# Side-chain swaps in a nanobody against a STAS-like domain

The target is a STAS-like domain-containing protein from Alteromonadales.

Target sequence: MSEGIMEYKINLAKDFSEFPFGRYKDTDGEFTGEAFREDHLRPILIKIKSEDTLLIDLADVAIGIGSSFLNESFAGAVKKGYIDKESFLKILKIKCDDDLYEKEIKEYIIDATMNKNARS

Starting nanobody (both chains are numbered sequentially): QVQLVESGGALVQPGGSLRLSCAASGFTVRDGVLRWYRQAPGKEREWVAGMIGGEGSTSYEDSVKGRFTISRDDARNTVYLQMNSLKPEDTAVYYCNVRKGGDYWGQGTQVTVSS

Predicted structure:
């Protein structure tokens, strides 16, 4: 079932914020990891197929994407059940000048566990 | 061994309703991301509806929003697609899909909307 392979793209700076920061909307402002996860990742992750890819382009973000932002965004998607960690690692591509963010993001995903006590 | 079996596809008139069922075995439907896709003749397979694992929140393709409802019965390990206000453009083979570590597909069930 490889017909209609999709290549999804998100440019973090252009599509969300040049200054992504923090974890939660109610404590950390507008452009948090929670906001990115819910408004940009979730709509793609619920429909993405195993043969598709999701490219997250970080090239235009101002210096210093915080670990809280990355963890709440990417590990949060696994914890919320939007995607299992194995599938996420398979489809996710990170575009950046070096690989430090990619390694950090993938480590957060690997360490995440889905929360099974959510509402049906 | 994961298996998905769709049923409920039929010929219906415009404005009619159908409920598709997708019986799952070899995994628990609550643990995966549940989707319905459809493929009309000569077109690419398109996403129709999805339900996340765990909390069960849903999402729909714009053209079916308000007419179609994805649901899940955890006790029967079954996924449903309730289709109301059917239109000729809804004619397609409908596929159940679960993602957990990979994609698992059913064989499809034909829905035909025609007078």
């Amino acid at each position: 079932m490889s017909e209609g392979i999709m290549e999804y793209k998100i440019n973090l700076a252009k599509d969300f914020s040049e200054f992504p920061f923090g974890r939660y909307k109610d404590t950390d402002g507008e452009f948090t990891g929670e906001a990115f996860r819910e408004d940009h990742l979730r709509p793609i992750l619920i429909k993405i197929k195993s043969e598709d890819t999701l490219l997250i382009d970080l090239a235009d973000v101002a210096i210093g994407i915080g670990s809280s932002f990355l963890n709440e965004s990417f590990a949060g998607a696994v914890k919320k059940g939007y995607i299992d960690k194995e599938s996420f690692l398979k489809i996710l591509k990170i575009k950046c000048d070096d690989d430090l963010y990619e390694k950090e993001i993938k480590e957060y995903i690997i360490d995440a566990t889905m929360n099974k006590n959510a509402r049906s | 061994q994961v298996q998905l079996v769709e049923s409920g596809g039929a010929l219906v008139q415009p404005g009619g309703s159908l409920r598709l069922s997708c019986a799952a075995s070899g995994f628990t439907v609550r643990d995966g991301v549940l989707r319905w896709y459809r493929q009309a003749p000569g077109k690419e397979r398109e996403w129709v509806a999805g339900m996340i694992g765990g909390e069960g929140s849903t999402s729909y393709e714009d053209s079916v929003k308000g007419r179609f409802t994805i649901s899940r019965d955890d006790a029967r390990n079954t996924v449903y697609l309730q289709m109301n206000s059917l239109k000729p453009e809804d004619t397609a083979v409908y596929y159940c899909n679960v993602r957990k570590g990979g994609d698992y597909w059913g064989q499809g069930t034909q829905v035909t909307v025609s007078s």

All structures and binding effects here come from computer prediction, not laboratory measurement.

## Trial 1: R to S at position 30, R to M at 35, G to N at 53

Q: The template, or best design so far, is initially the starting nanobody. Its R30 hydrogen-bonds to the backbone of target K116, R35 to that of I46 and I48, and G53 grazes G81. Would you expect these swaps to help engagement?

A: No, they should hinder it severely. No reliable pose emerges. Lost backbone bonds may contribute, but the swaps cannot be judged separately.

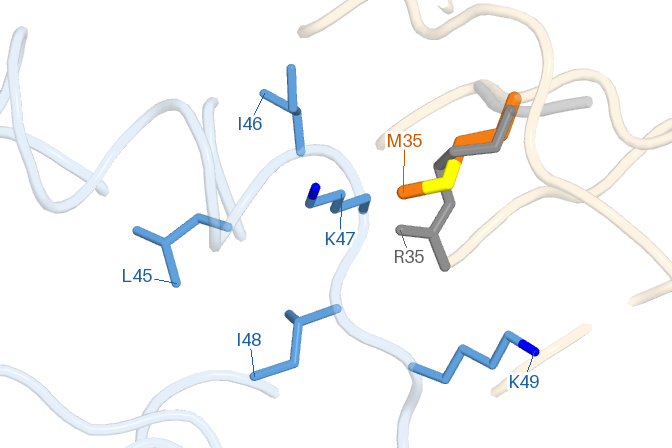
R to M at position 35 near target I46 and I48, with the old side chain gray, the new orange and target residues blue. The close-ups each come from a single predicted structure, whose polar contacts are dashed; only those that persist from model to model count as bonds in the text.

## Trial 2: D to R at position 31

Q: Binder D31, in CDR1, forms a salt bridge with target K116. Is this variant likely to gain or lose affinity?

A: It is likely to lose a great deal, and its placement is uncertain. Arginine cannot pair with lysine, and this template may depend on that bridge.

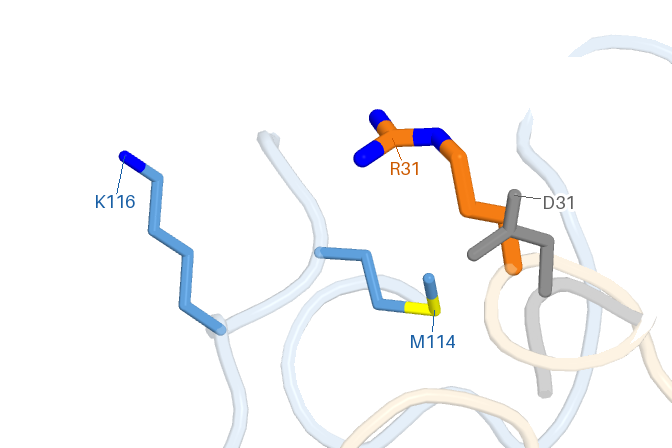
D to R at position 31 near target M114 and K116.

## Trial 3: R to Y at position 35, G to S at 50, G to R at 102

Q: Binder R35 bonds to the backbone of target I46 and I48, while G50 brushes I46 and G102 brushes S87. Which way does binding move?

A: Sharply downward in the prediction, with no dependable pose. Tyrosine probably cannot reproduce arginine's bonds, though either glycine swap could also be responsible.

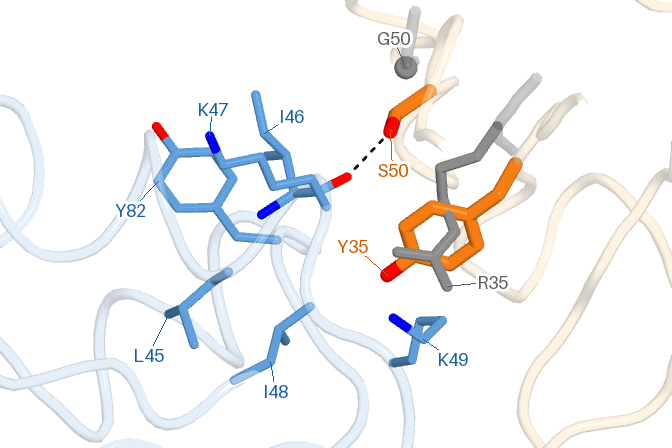
R to Y at position 35 and G to S at 50 near target I46 and I48.

## Trial 4: D to V at position 31

Q: Binder D31 pairs with target K116. Would valine bind any differently?

A: Yes, far more weakly by prediction, and without a settled pose. Since a neutral residue also fares badly, losing the salt bridge seems enough to destabilize this complex.

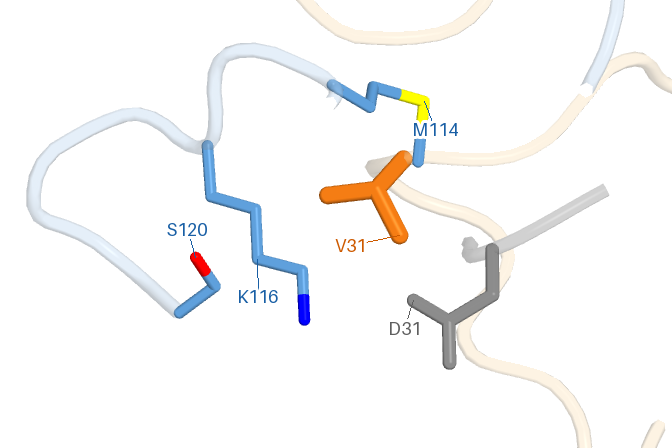
D to V at position 31 near target M114 and K116.

## Trial 5: E to M at position 55, R to Y at 99, K to Y at 100

Q: Binder E55 rests against target A118, and K100 grazes D84. Binder R99 bonds to the backbone of L45, I48 and Y82 and lies against I83 and S87. How does predicted affinity change?

A: It falls steeply. Charged side chains all turn neutral, but without a trustworthy pose the cause stays open.

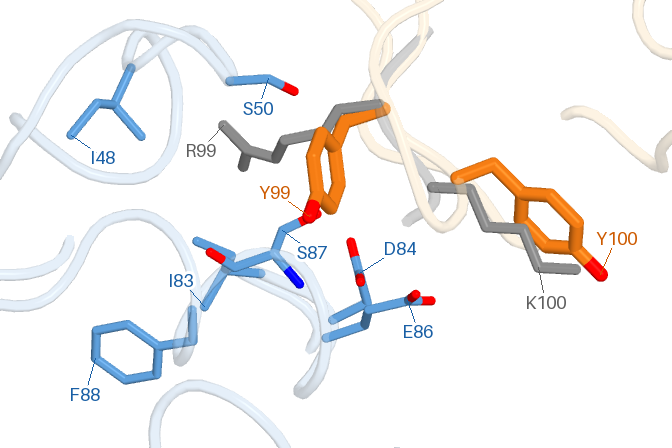
R to Y at position 99 and K to Y at 100, overlaid on the earlier pose near target I83, D84 and S87.

## Trial 6: E to D at position 55, S to Q at 57, G to Y at 101

Q: Binder E55 touches target A118, S57 hydrogen-bonds to R42, and the G101 backbone bonds to D84 and S87. Would you expect the hold to loosen?

A: Yes, it is predicted to loosen greatly, leaving no credible pose. Tyrosine might disturb the close backbone approach at 101, but that swap is not isolated.

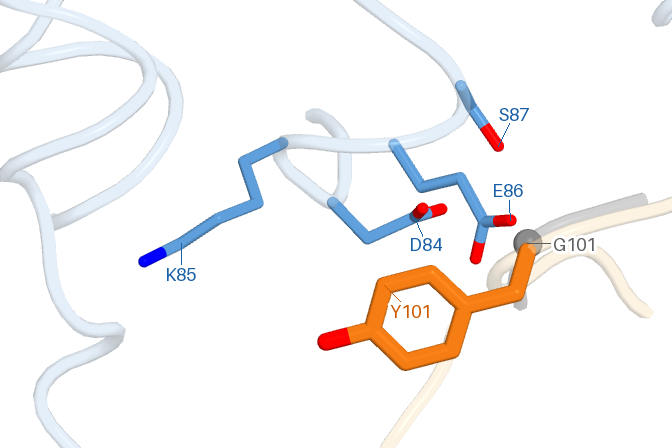
G to Y at position 101, overlaid on the earlier pose near target D84 and S87.

## Trial 7: G to K at position 53

Q: Binder G53, in CDR2, just reaches target G81. Should lysine help engagement?

A: No, it should hinder it badly, and the pose becomes unreliable. The loop may need glycine's small size or backbone flexibility.

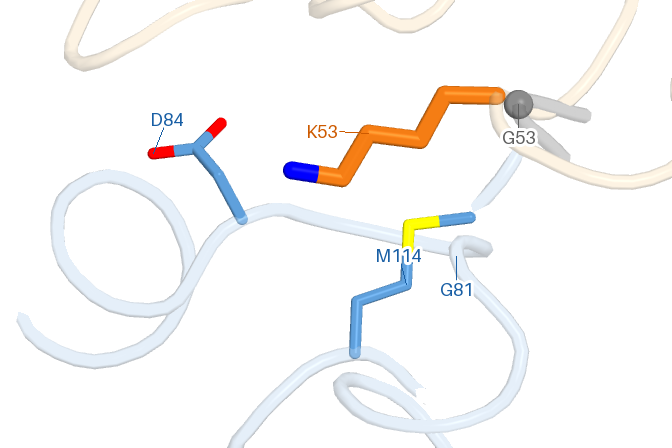
G to K at position 53 near target G81 and M114.

## Trial 8: G to H at position 56

Q: Binder G56, in CDR2, makes no lasting target contact. Is affinity likely to rise or fall?

A: It is likely to fall considerably. H56 finds no steady partner either, and binder E55 gains a salt bridge with target K80. These contacts do not explain the loss.

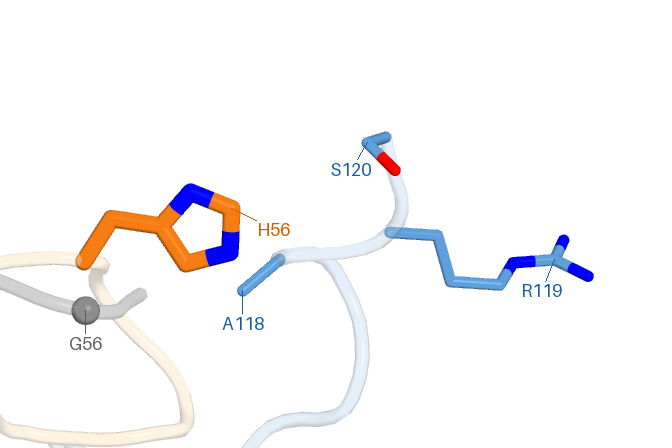
G to H at position 56 near target A118, R119 and S120.

## Trial 9: G to N at position 53

Q: Binder G53 lightly touches target G81. In which direction does asparagine alone take binding?

A: Downward, in the prediction. Binder N53 meets target M114, while framework Q39 bonds to the backbone of target S2 and R45 contacts E3. The added contacts bring no net benefit, again suggesting that the loop prefers glycine.

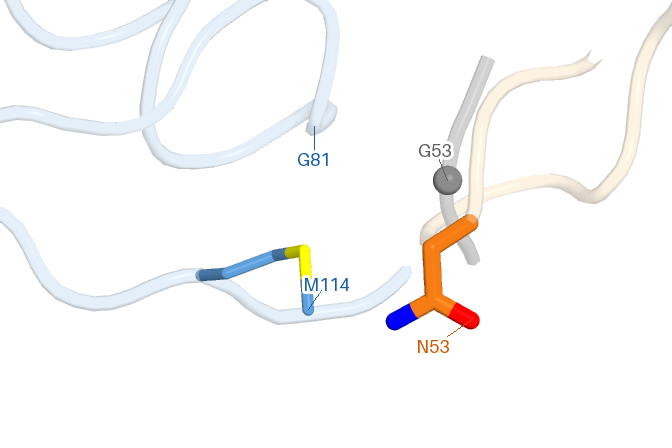
G to N at position 53 near target G81 and M114.

## Trial 10: S to H at position 57

Q: Binder S57, in CDR2, hydrogen-bonds to target R42. Would histidine bind differently?

A: Yes, much more weakly by prediction, with no convincing pose. Histidine may give up serine's bond without supplying a useful substitute.

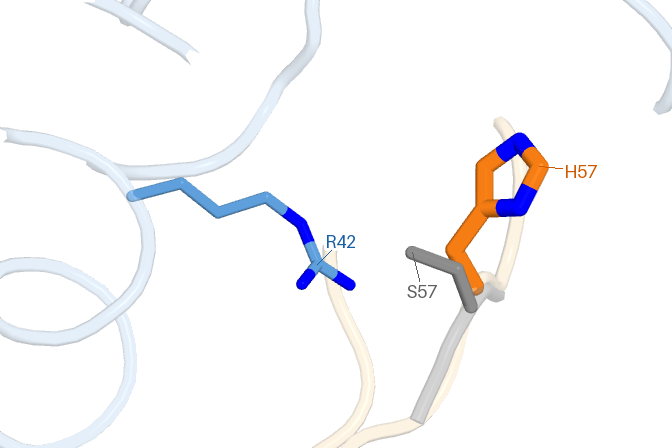
S to H at position 57 near target R42.

## Trial 11: I to S at position 52, G to N at 53, G to Y at 101

Q: Binder I52 lies against target G81 and Y82, G53 grazes G81, and the G101 backbone bonds to D84 and S87. What happens to predicted affinity?

A: It drops sharply, and the pose is uncertain. N53 alone costs less, so lost nonpolar packing at 52 or bulk at 101 probably adds to the damage.

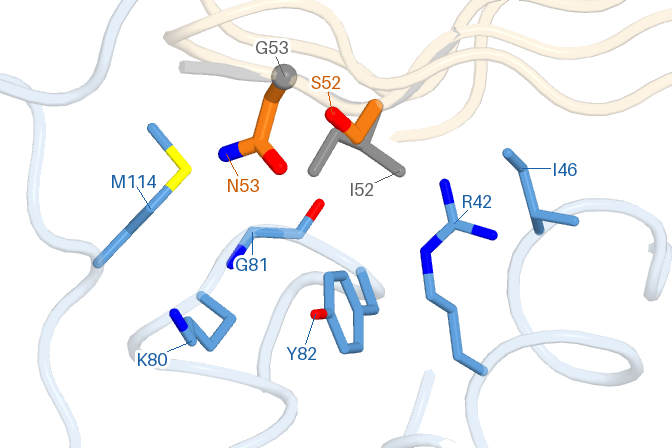
I to S at position 52 and G to N at 53, overlaid on the earlier pose near target G81 and Y82.

## Trial 12: S to Y at position 57

Q: Binder S57 has its hydrogen bond to target R42. Would you expect tyrosine to loosen the hold?

A: No, it is predicted to tighten it, and this variant becomes the template. Y57 lies against R42 and I46 on a target helix. Binder I52 now reaches R42, and E55 forms a salt bridge with it despite nearing the like-charged E38. Tyrosine's broad ring plausibly covers this surface better than serine or histidine.

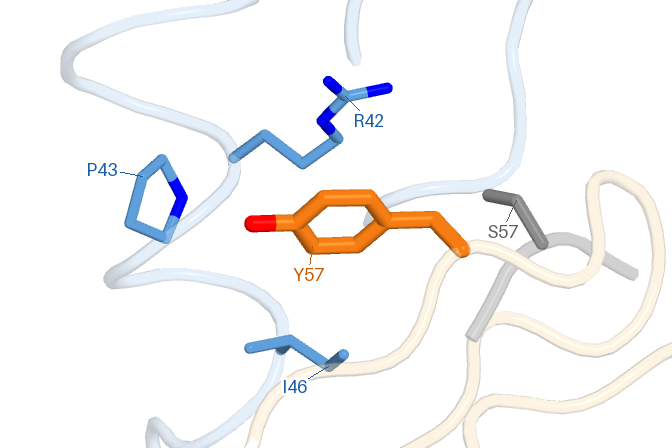
S to Y at position 57 near target R42 and I46.

## Trial 13: R to P at position 30, S to Y at 59, D to S at 103

Q: Binder R30 now brushes target R119, and S59 touches I46. Binder D103 contacts K49 and hydrogen-bonds to S50, close to the acidic E51. Should these swaps help engagement?

A: No, predicted engagement is about the same, so the template stays. The pose differs, however: binder Y59 meets target F19, F21 and I63, S103 bonds to D98, and P30 has no steady partner. This says little about how the original site tolerates these swaps.

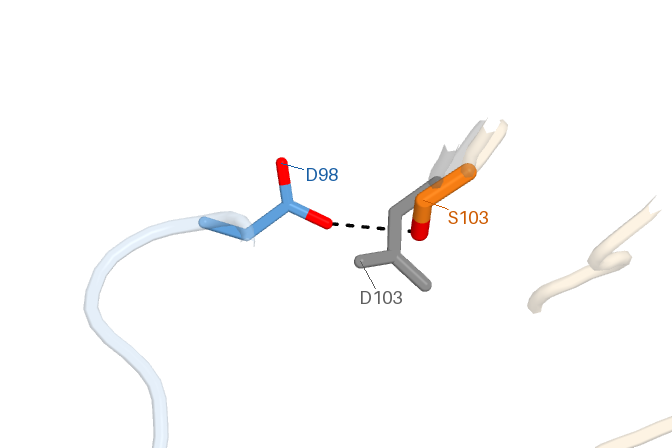
D to S at position 103 near target D98, with the old binder overlaid on the new pose.

## Trial 14: D to T at position 103

Q: Binder D103, in CDR3, lies against target K49 and bonds to both backbone and side chain of S50. Is affinity likely to be gained or lost?

A: A large loss is likely. T103 only skims S50. In this pose, aspartate's hydrogen bonds seem to outweigh any repulsion from target E51.

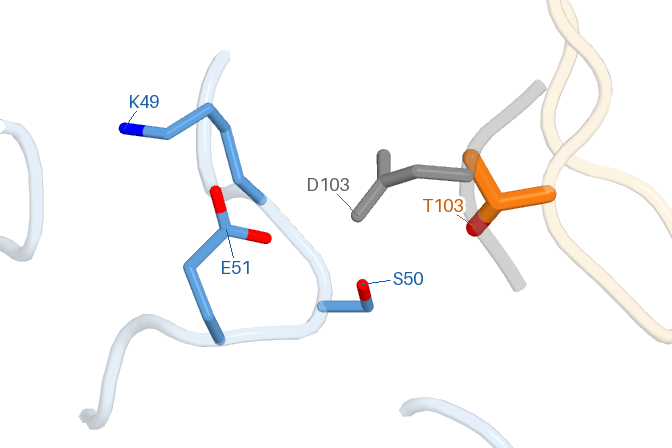
D to T at position 103 near target K49, S50 and E51.

## Trial 15: G to L at position 54

Q: Binder G54, in CDR2, has no steady target partner. Which way does leucine move binding?

A: Upward, by prediction, and this becomes the template. L54 nestles against target K80, M114 and K116, probably suiting methionine and the lysines' hydrocarbon stems. Binder R30 regains its bond to the K116 backbone, and D31 bridges to K116 and touches M114, although I52 leaves R42.

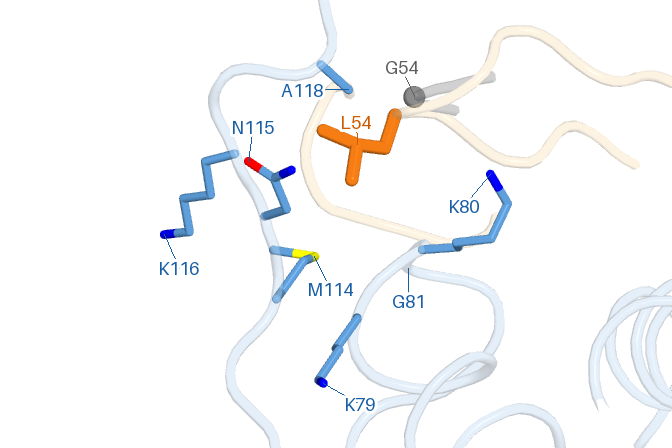
G to L at position 54 near target K80, M114 and K116.

## Trial 16: G to A at position 50

Q: Binder G50, in CDR2, sits at the edge of contact with target I46. Would alanine bind any differently?

A: Yes, far more weakly in the prediction. A50 presses against I46, while binder Y37 loses its bond to the target K47 backbone and D31 its packing with K116. Even a methyl group may wedge the surfaces apart here.

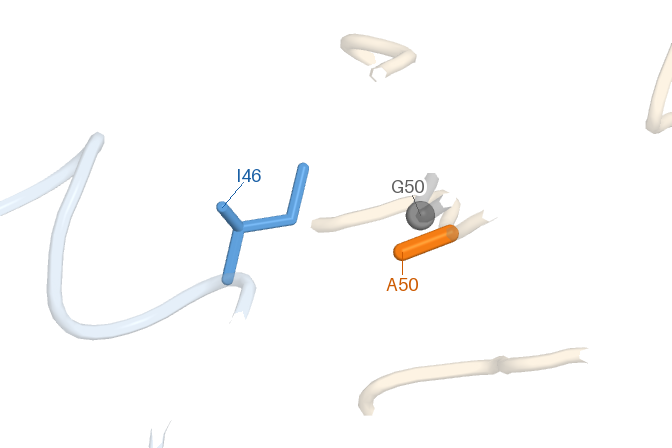
G to A at position 50 near target I46.

## Trial 17: E to K at position 55

Q: Binder E55 now forms salt bridges with target R42 and K80 and hydrogen-bonds to Y82, with E38 nearby. How does predicted affinity respond?

A: It falls steeply. K55 finds no steady partner, the pose shifts, and binder R30 and D31 lose contacts around target M114 and K116. Repulsion from R42 and K80 is the likely cause.

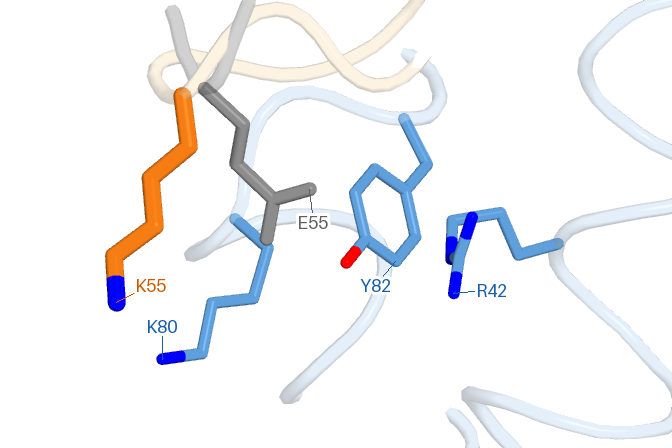
E to K at position 55 near target R42, K80 and Y82.

## Trial 18: Y to K at position 57

Q: Binder Y57 covers target R42 and I46. Would you expect lysine to loosen the hold?

A: No, the predicted hold is essentially unchanged, and the template keeps tyrosine. K57 bridges to target E38 and bonds to Y82, but sits near the positive R42 and K80, while binder E55 loses its bridge to R42. Gains and losses apparently cancel.

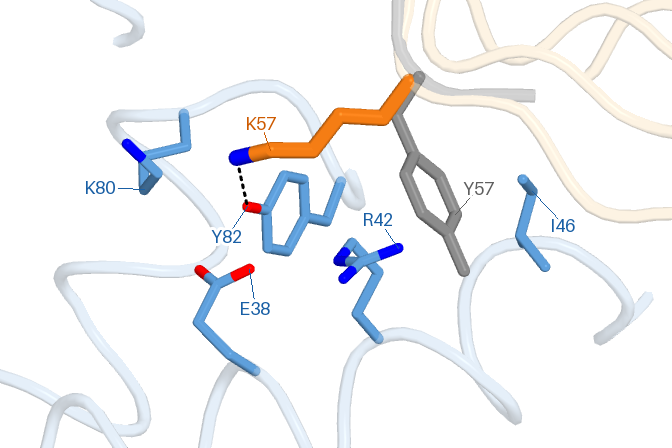
Y to K at position 57 near target E38, R42 and Y82.

## Trial 19: D to R at position 31, G to A at 32, R to L at 99

Q: Binder D31 touches target M114 and bridges to K116, while G32 has no steady partner. Binder R99 bonds to the backbone of L45, I48 and Y82 and contacts I83 and S87. Should these swaps help engagement?

A: Yes, they should help, and all are kept. L99 fits against target I48, S50, I83 and S87, and binder R35 takes up a bond to the L45 backbone. R31 touches M114 and bonds to the N115 backbone, while A32 stays out of contact.

Leucine plausibly suits the isoleucines, but no single swap can take the credit. R31 alone is very harmful in the starting design, so its effect seems to depend on its surroundings.

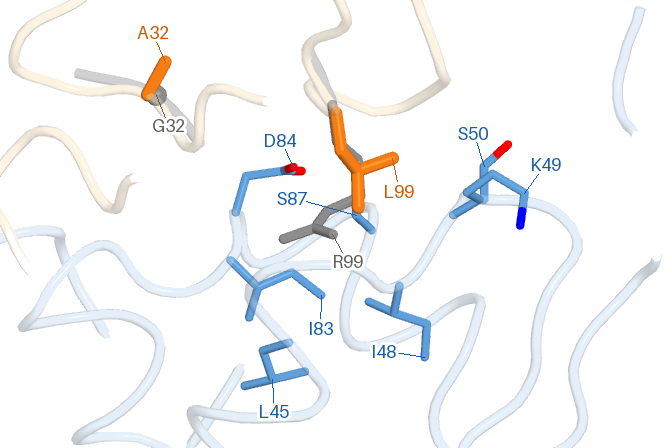
R to L at position 99 and G to A at 32, with target I48, S50, I83 and S87.

## What this target wants

The best design overall carries the swaps from trials 12, 15 and 19: R31, A32, L54, Y57 and L99. It is predicted to bind far better than the start, with a confidently modelled interface.

Final sequence: QVQLVESGGALVQPGGSLRLSCAASGFTVRRAVLRWYRQAPGKEREWVAGMIGLEGYTSYEDSVKGRFTISRDDARNTVYLQMNSLKPEDTAVYYCNVLKGGDYWGQGTQVTVSS

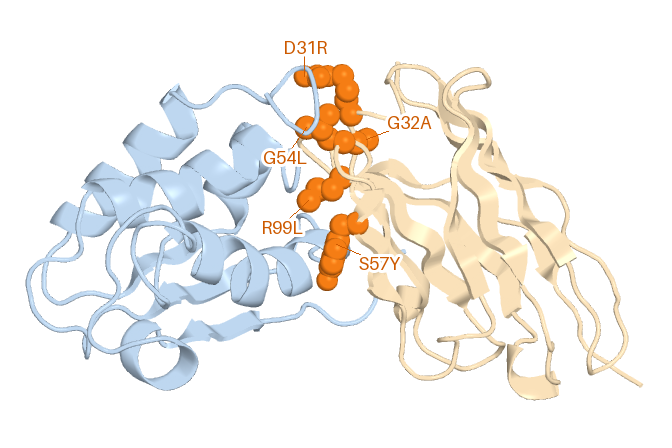
The final complex, with the target pale blue, the binder pale orange and changed side chains as orange spheres.

In CDR2, the predictions favor leucine at 54 against target K80 and M114, glutamate at 55 between R42 and K80, and tyrosine at 57 over R42 and I46. Lysine does about as well at 57.

In CDR3, they favor aspartate at 103 for bonding to target S50. Leucine at 99, against I48 and I83, is favored in combination with R31 and A32. Binder R35, Y37, I52 and G101 also carry the modelled interface, through backbone hydrogen bonds or nonpolar packing, though none is tested alone.

The predictions disfavor replacing the binder's glycines at 50, 53 and 56, placing histidine at 57 or lysine at 55, and removing D31 from the starting design without other changes.